Interviewer: Let's start with the chemistry. What problem does this site on VapC, a bacterial ribonuclease, pose for a small binder?

Designer: It is a mixed surface. Greasy side chains lie close to acidic and basic ones, so a binder has to bury hydrophobic groups without leaving charges badly matched. The target's helices supply most of the surface, and a few loop residues sit around it.

Interviewer: Which sequences are we discussing?

Target, ribonuclease VapC: MIGLDTNVLVRFLVEDDPDQGRAARALFDRLTEADPGFLSREVMIETVWVLERAYRFDRAQISGALSGLLDAAELVIEAGEDIALALERYRKGGPGMADHMIRIAADRAGCDTVYTFDRKAAAQGDMTLLT

Starting binder, 82 residues: MNPHLKYFYDLVAEFKETARRFRATDDPEEKRELLRWGKKLTREIYFSFILGIEKNPDISEEEKRRAERELKEAREELKRLQ

The two are predicted to dock like this:
């Protein structure tokens, strides 16, 4: 099993660099269920941020692409069920992907609330604004 | 041809060849491997469409509709192989 970094995943998803895109695709083509690629929750969150900020894709495009990875038998995605839930919430609106993941992790731990200084996360992400 | 369309159609051509080989072989191991490749290719075709074609201002609406039909056909063909 091999780990996949954010830039490798981004080059695989986005065909804007012919050499790195070819290398990334070749690596992904070698993955199997018996010898899979690993994507951490951190890589999944960062990939959303990169596609949104650097490439200006919308939430439907981003959530569609990353949800497609969750179906791949040759990929092991850390906290895959939480990632799927976060992507669904992210597609519908609210704060960024990281904030959706924070709220989900807090729910799993039994937290009463999540405090934040981020006004958007408080208003849209079911968090409590700390003033 | 727009480079995103060329990349998309190259993937579609690879998928069609994979499906042809799947139907032509009687070897269960080869069928299983070809099905794995078909699933991988269909995901790449989908990524290519949604990230490179669907909202690309340099691609005409007619070209977008053709690409979308090819994506749908590839997905339907994959279902038939399973």
């Amino acid at each position: 099993m091999i780990g996949l970094d954010t830039n490798v995943l981004v080059r695989f998803l986005v065909e804007d660099d012919p050499d790195q895109g070819r290398a990334a695709r070749a690596l992904f083509d070698r993955l199997t269920e018996a010898d899979p690629g690993f994507l951490s929750r951190e890589v999944m969150i960062e990939t959303v941020w990169v596609l949104e900020r650097a490439y200006r894709f919308d939430r439907a495009q981003i959530s569609g692409a990353l949800s497609g990875l969750l179906d791949a038998a040759e990929l092991v995605i850390e906290a895959g069920e939480d990632i799927a839930l976060a992507l669904e919430r992210y597609r519908k609106g609210g704060p960024g992907m990281a904030d959706h993941m924070i709220r989900i992790a807090a729910d799993r731990a039994g937290c009463d609330t999540v405090y934040t200084f981020d006004r958007k996360a408080a208003a849209q992400g079911d968090m409590t604004l700390l003033t | 041809m727009n480079p995103h369309l060329k990349y998309f159609y190259d993937l579609v051509a690879e998928f069609k060849e994979t499906a042809r080989r799947f139907r032509a072989t009687d070897d269960p191991e080869e069928k299983r491997e070809l099905l794995r490749w078909g699933k991988k290719l269909t995901r790449e075709i989908y990524f290519s469409f949604i990230l490179g074609i669907e909202k690309n201002p340099d691609i005409s609406e007619e070209e977008k509709r053709r690409a979308e039909r090819e994506l749908k056909e590839a997905r339907e063909e994959l279902k038939r192989l399973q």

Designer: One caution applies throughout. The structures are modelled, and each effect comes from comparing how well the predicted interfaces rate; nothing here is measured in a laboratory.

Interviewer: How does the starting binder sit on the target?

Designer: In the model, its helix 2 does most of the work. Binder F47 packs against target F12, L13, A65, G68 and L69, with L51 alongside on L13 and F57. Around them, binder K40 and R43 face target E74, E14 on helix 1 pairs with R25, and K55 in a loop pairs with D58. This is the first baseline.

Interviewer: The first candidate is R43Y, in the middle of helix 2. What does the arginine do there?

Designer: Binder R43 packs on target A72 and forms a salt bridge with E74. With tyrosine in its place, the candidate ranks far lower, and the baseline stays as it is. The model no longer places the binder with confidence, so there are no new contacts to read. A likely reason is that tyrosine has no positive charge to offer E74.

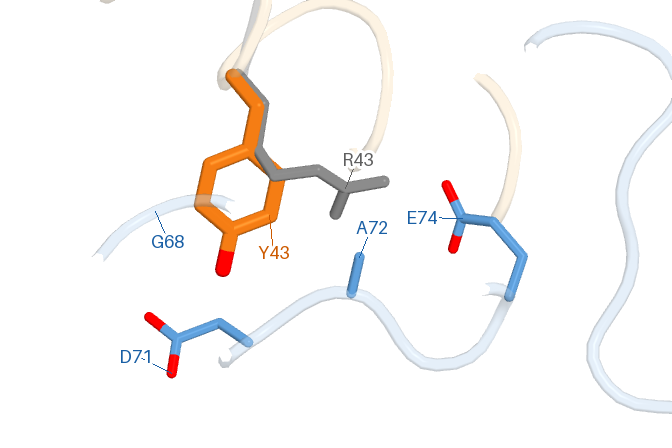
R43Y on the binder, laid onto the earlier pose near target residues G68, D71, A72 and E74, with the old side chain in gray, the new one in orange and the target in blue. Throughout, dashed lines are the polar contacts of just the one model drawn; the text goes by what most predictions agree on, which may be fewer bonds.

Interviewer: Next is K6Q, near the start of helix 1. Does K6 touch the target?

Designer: It has no steady contact, and neither does the glutamine. Even so, the candidate ranks higher, and K6Q joins the baseline. The one recorded gain is remote: binder K55 now also packs on target Q61. The contacts don't really explain the improvement.

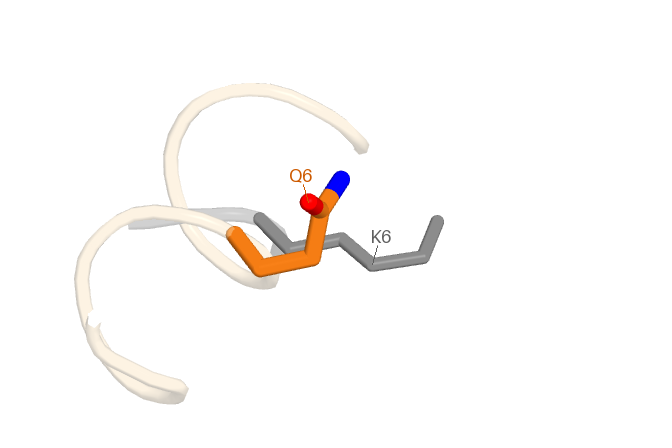
K6Q on binder helix 1, with no target residue close enough to be drawn.

Interviewer: One position along is Y7R. What is the tyrosine doing?

Designer: Binder Y7 packs on target E15, an acidic loop residue. The mutation is predicted to be helpful, so Y7R is carried forward. R7 keeps the packing and adds a salt bridge to E15, although it also comes near the like charge of target R25. The likely gain is a positive charge beside an acid, which tyrosine cannot provide.

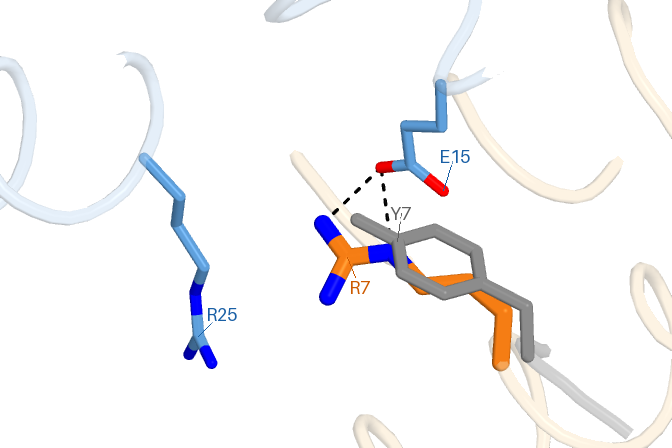
Y7R on binder helix 1, beside target residues E15 and R25.

Interviewer: Then K16E, further along helix 1. It reverses a charge, so what is nearby?

Designer: Nothing on the target is in steady contact with K16. The predicted effect is positive, and K16E enters the baseline. E16 makes no steady contact either, so the interface gives no direct explanation.

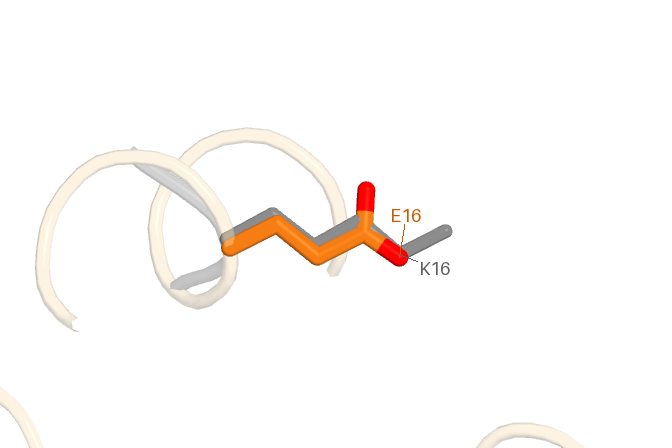
K16E on binder helix 1, with no target residue close enough to be drawn.

Interviewer: Now four mutations arrive together: E44M+Y46S+E70R+L81M. Which of the old residues matter at the interface?

Designer: Two of them touch it, both on helix 2. Binder E44 packs on target F12 and R25 and forms a salt bridge with R25, but its charge also sits close to the like charge of D29. Y46 packs on G64. E70 and L81, on helix 3, have no steady target contact.

Interviewer: And the combined effect?

Designer: The modelled interface improves, and all four are carried forward. M44 still packs on F12 and R25, without the salt bridge or the clash of charge with D29. S46 loses the contact with G64, while R70 and M81 remain away from the target. Nearby, binder I50 shifts its packing from G64 and A65 to Q61, and R7 is no longer close to R25. Relief of the repulsion at D29 may contribute, but no candidate separates the four mutations.

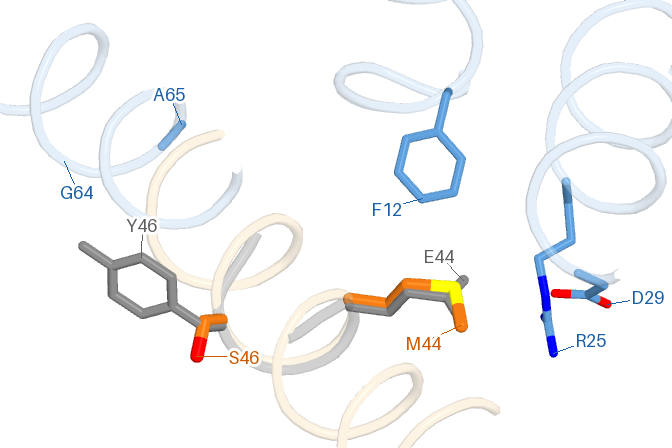
E44M and Y46S on binder helix 2, near target residues F12, R25, D29, G64 and A65.

Interviewer: Position 43 comes up again with R43M. Is the arginine's role unchanged?

Designer: Yes, binder R43 still packs on target A72 and pairs with E74. Methionine there is predicted to be strongly harmful, and the baseline is kept. The confident placement disappears again. Methionine is long and flexible but uncharged, so the loss of the pairing with E74 is again the plainest explanation.

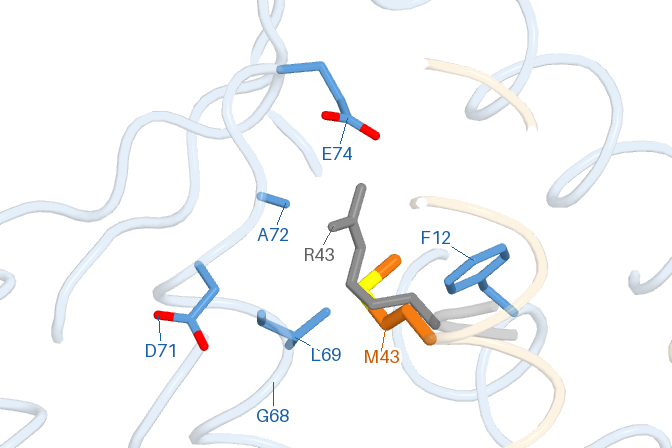
R43M on binder helix 2, near target residues F12, G68, L69, D71, A72 and E74.

Interviewer: What about I50M, a swap of one hydrophobic residue for another?

Designer: Binder I50 packs on target Q61, and its backbone also hydrogen-bonds to Q61. The candidate ranks lower, so isoleucine stays. M50 keeps the backbone hydrogen bond, but its side chain packs on G64 instead of Q61. Methionine's longer, unbranched shape probably suits this spot less well.

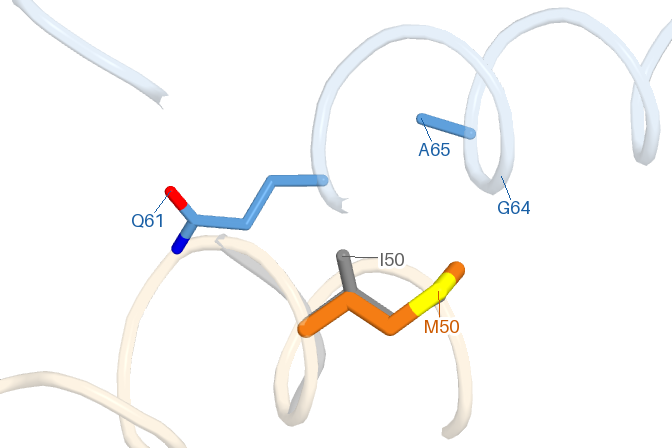
I50M on binder helix 2, near target residues Q61, G64 and A65.

Interviewer: F47D puts an acid at the center of the greasy contact. What does F47 hold on to?

Designer: It packs on target F12, L13, A65, G68 and L69, the broadest hydrophobic contact in the design. With aspartate, the modelled interface deteriorates severely, and the baseline does not change. No confident arrangement remains. Aspartate is small and charged, so it would be expected to lose this packing and to pay a price for being buried among nonpolar groups.

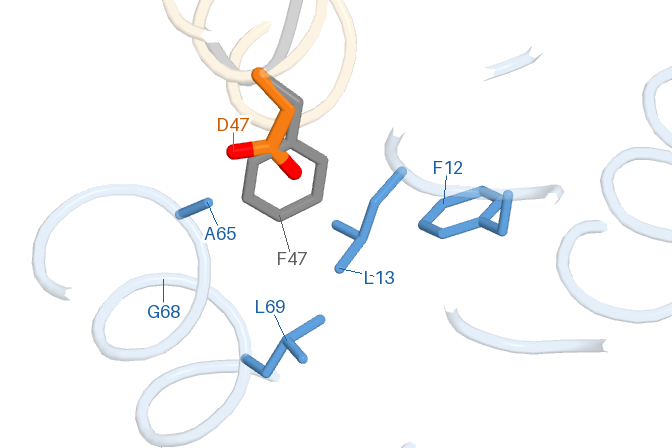
F47D on binder helix 2, among target residues F12, L13, A65, G68 and L69.

Interviewer: The following candidate combines E14F+L41F+R43G+F47Y. What do those four positions contribute beforehand?

Designer: Binder E14 has its salt bridge with target R25, and L41 makes only slight contact with R25. R43 pairs with E74 and packs on A72, while F47 fills the hydrophobic patch. Together the mutations rank far lower, and none is adopted. The model gives no dependable pose. R43G removes a charge whose loss also accompanies the failures of R43Y and R43M, so it may well contribute, but the shares of the other three cannot be separated.

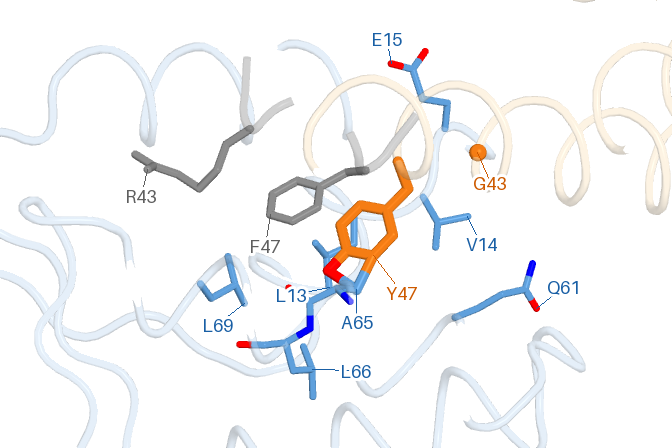
F47Y and R43G on binder helix 2, near target residues L13, V14, E15, Q61, A65, L66 and L69.

Interviewer: Back on helix 1, R7H replaces the arginine now in the baseline. What is at stake?

Designer: Binder R7 packs on target E15 and forms a salt bridge with it. The change to histidine looks harmless: the two rank about the same, and the baseline keeps arginine. H7 still packs on E15 and makes a hydrogen bond to it in place of the salt bridge. A polar partner for E15 seems to be enough here.

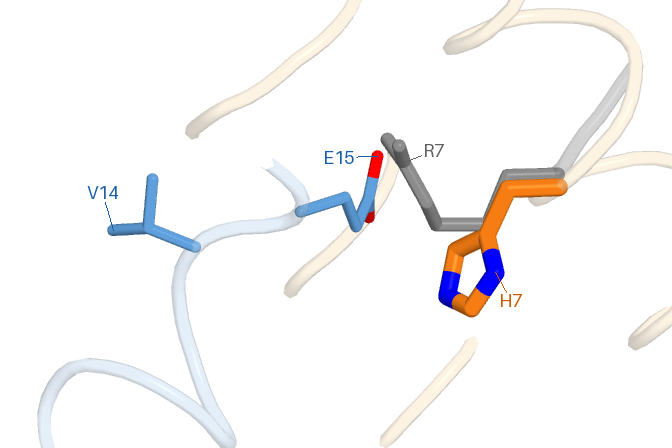
R7H on binder helix 1, near target residues V14 and E15.

Interviewer: Another group of four is R7Y+K40E+F47I+L51Y. What does each old residue touch?

Designer: Binder R7 pairs with target E15. The side chain of K40 hydrogen-bonds to the backbone of F28, D29 and L31 and packs on E74. F47 covers the hydrophobic patch, and L51 packs on L13, F57, Q61 and A65.

Interviewer: How does the set fare?

Designer: The predicted effect is strongly negative, so the baseline stands. No confident pose survives. K40E places a negative charge near the acidic E74, which is a plausible problem, but this candidate alone cannot apportion the blame.

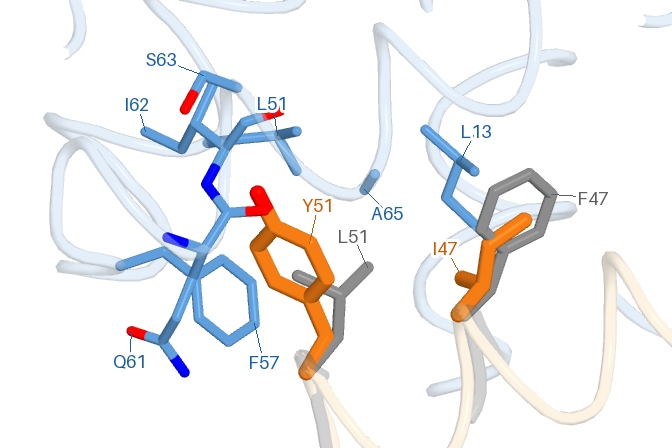
L51Y and F47I on binder helix 2, laid onto the earlier pose near target residues L13, L51, F57, Q61, I62, S63 and A65.

Interviewer: Then L11E+W37Y+K40W+R43I. What is there to lose?

Designer: Binder L11 only grazes target R25, and W37 packs on D29. K40 and R43 have the contacts already described, including their shared neighbor E74. The modelled interaction gets much weaker, and the baseline is unchanged. Once more the binder has no reliable placement. Both positively charged residues near E74 are gone, which probably hurts, though the effects of L11E and W37Y remain hidden.

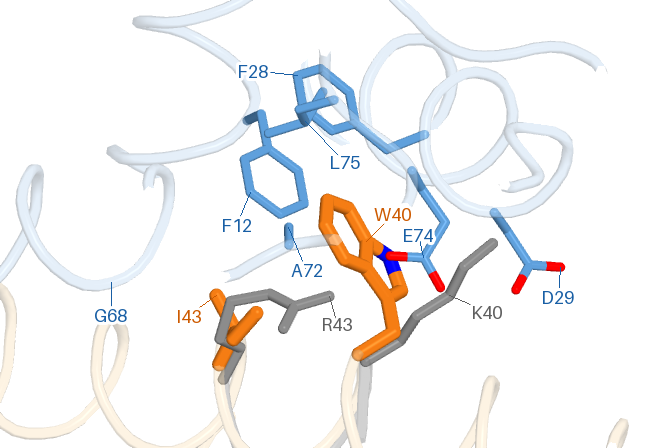
K40W and R43I on binder helix 2, near target residues F12, F28, D29, G68, A72, E74 and L75.

Interviewer: E14S is a single mutation on helix 1. What does the glutamate do?

Designer: Binder E14 forms a salt bridge with target R25. Serine ranks lower, and glutamate is retained. S14 has no steady contact with the target. It is shorter and uncharged, so the loss of that ionic pair is the likely cause. The pose does survive, unlike in the R43 swaps.

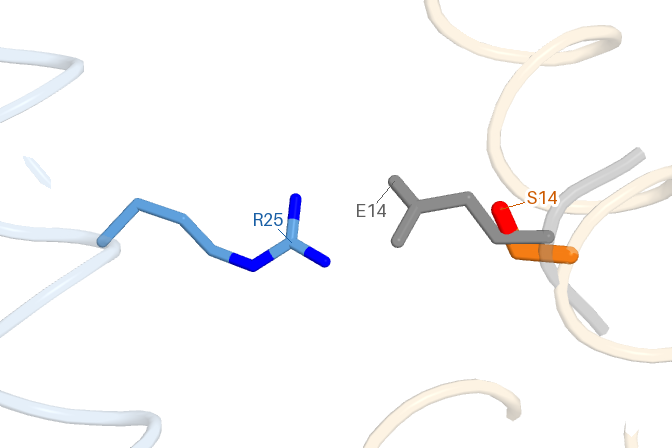
E14S on binder helix 1, near target residue R25.

Interviewer: Consider L51F, which puts an aromatic ring where binder L51 sits.

Designer: That leucine packs on target L13, F57, Q61 and A65. The swap to phenylalanine makes little predicted difference, and the baseline keeps leucine. F51 holds all four contacts and adds the target's own L51. Elsewhere, I50 gains A65, while F47 loses G68 and K55 loses its packing on D58. The larger ring seems tolerable, with small gains and losses that may offset one another.

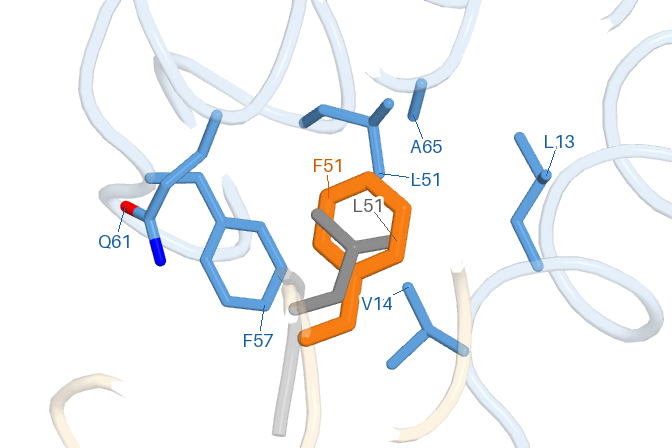
L51F on binder helix 2, near target residues L13, V14, L51, F57, Q61 and A65.

Interviewer: R36S removes a charge from helix 2. Is R36 part of the interface?

Designer: Not directly; it has no steady target contact. The candidate ranks level with the baseline, which stays in place. S36 touches nothing either, and the only recorded shift is that K40 loses its hydrogen bond to the backbone of target F28. With no direct contact at stake, a neutral result is unsurprising.

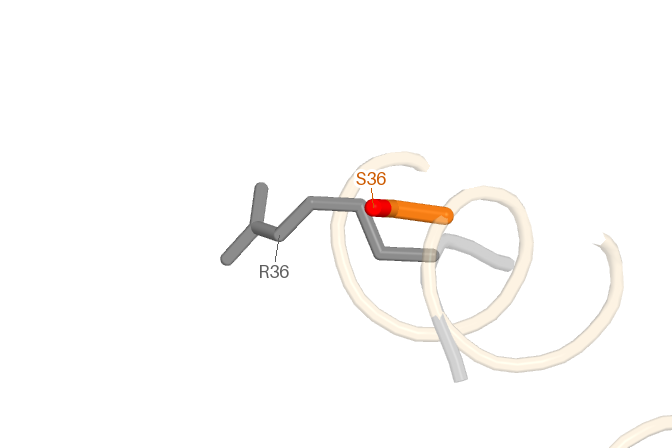
R36S on binder helix 2, with no target residue close enough to be drawn.

Interviewer: K40E now appears alone. What does the lysine do in the current baseline?

Designer: Its side chain hydrogen-bonds to the backbone of target F28, D29 and L31, and it packs on E74. Glutamate is predicted to be very harmful, so lysine stays. The confident pose is lost with this one mutation. Reversing the charge beside E74 likely replaces attraction with repulsion.

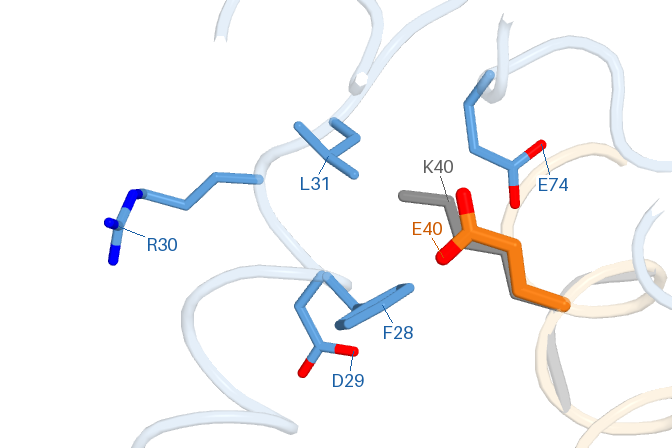
K40E on binder helix 2, laid onto the earlier pose near target residues F28, D29, R30, L31 and E74.

Interviewer: K40E also comes in company, as K40E+F47Y+I50V+L51I. What do the partners touch?

Designer: Binder F47 and L51 pack into the hydrophobic patch, and I50 contacts target Q61 through both its side chain and its backbone. The set ranks far below the baseline, which does not move. There is no trustworthy pose. K40E alone is enough to produce such a result, so this candidate says little about the three gentler swaps.

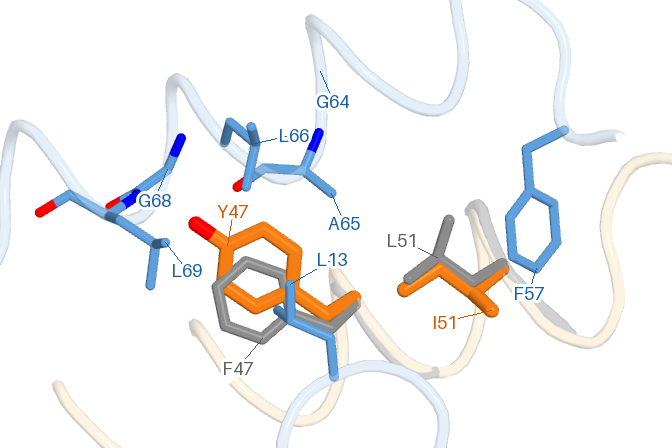
F47Y and L51I on binder helix 2, laid onto the earlier pose near target residues L13, F57, G64, A65, L66, G68 and L69.

Interviewer: And R7L+K40R+F47Y+I50V, where position 40 keeps its positive charge?

Designer: The old residues have familiar roles: binder R7 pairs with target E15, K40 reaches the backbone of F28, D29 and L31, F47 fills the patch, and I50 meets Q61. The modelled interface deteriorates badly, and the baseline is retained. The pose is lost again. R7L gives up the charge facing E15, and F47Y brings a polar hydroxyl to a greasy patch. Either could matter, but the contacts do not settle which mutation is responsible.

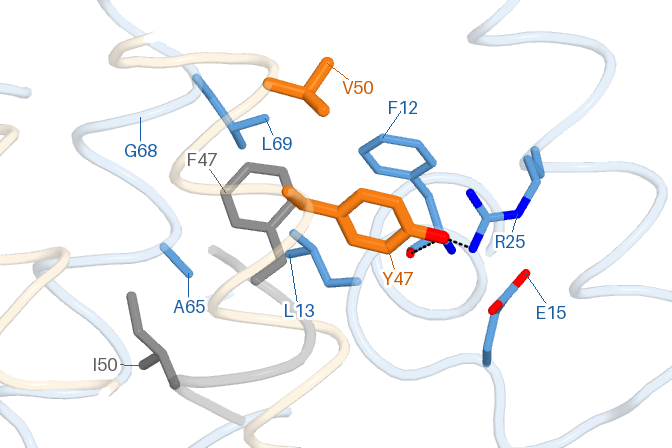
F47Y and I50V on binder helix 2, near target residues F12, L13, E15, R25, A65, G68 and L69.

Interviewer: Which design stands as the overall best?

Designer: It is the baseline carrying K6Q+Y7R+K16E+E44M+Y46S+E70R+L81M. It is predicted to rank far above the starting binder, with a confident modelled interface.

Final binder: MNPHLQRFYDLVAEFEETARRFRATDDPEEKRELLRWGKKLTRMISFSFILGIEKNPDISEEEKRRAERRLKEAREELKRMQ

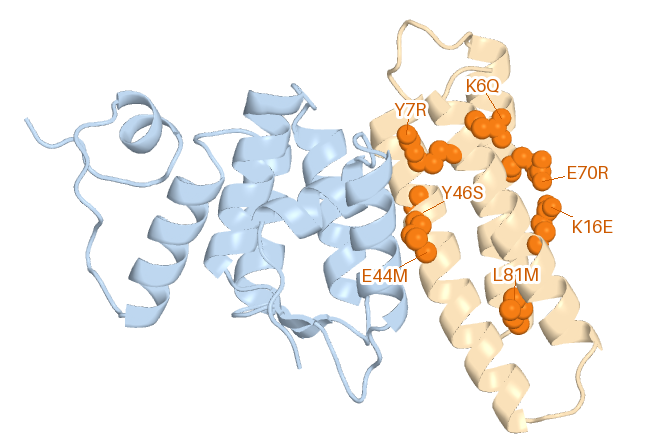
The whole final complex, with the target in pale blue, the binder in pale orange and the side chains that differ from the start shown as orange spheres.

Interviewer: So what does this target want from a binder?

Designer: The predictions favor a hydrophobic center on helix 2 with well-matched charges around it. At position 47, they favor phenylalanine against target F12, L13, A65, G68 and L69. Aspartate fails there alone; tyrosine and isoleucine appear only in failed groups, so they remain unresolved. Position 51 suits leucine, and phenylalanine does about as well. At position 50, isoleucine is preferred to methionine, while valine is untested alone.

Interviewer: And the charged positions?

Designer: Target E74 favors positive partners. Keep arginine at 43, since tyrosine and methionine each cost the confident pose, and keep lysine at 40, where glutamate does the same. Arginine at 40 is seen only in a failed group. At 14, glutamate is favored over serine because it can pair with target R25. At 7, arginine ranks above tyrosine opposite E15, and histidine is about equal to arginine.

Interviewer: Any remaining doubts?

Designer: Several. Methionine at 44 keeps its packing on F12 and R25 and avoids a negative charge near D29, but its benefit comes bundled with three other mutations. W37 and K55 make contacts that no single mutation tests. The gains from K6Q and K16E lie outside the direct contacts. The clearest things to avoid are an acid at 47 or 40 and an uncharged replacement for R43. Whether the final design really binds remains unknown.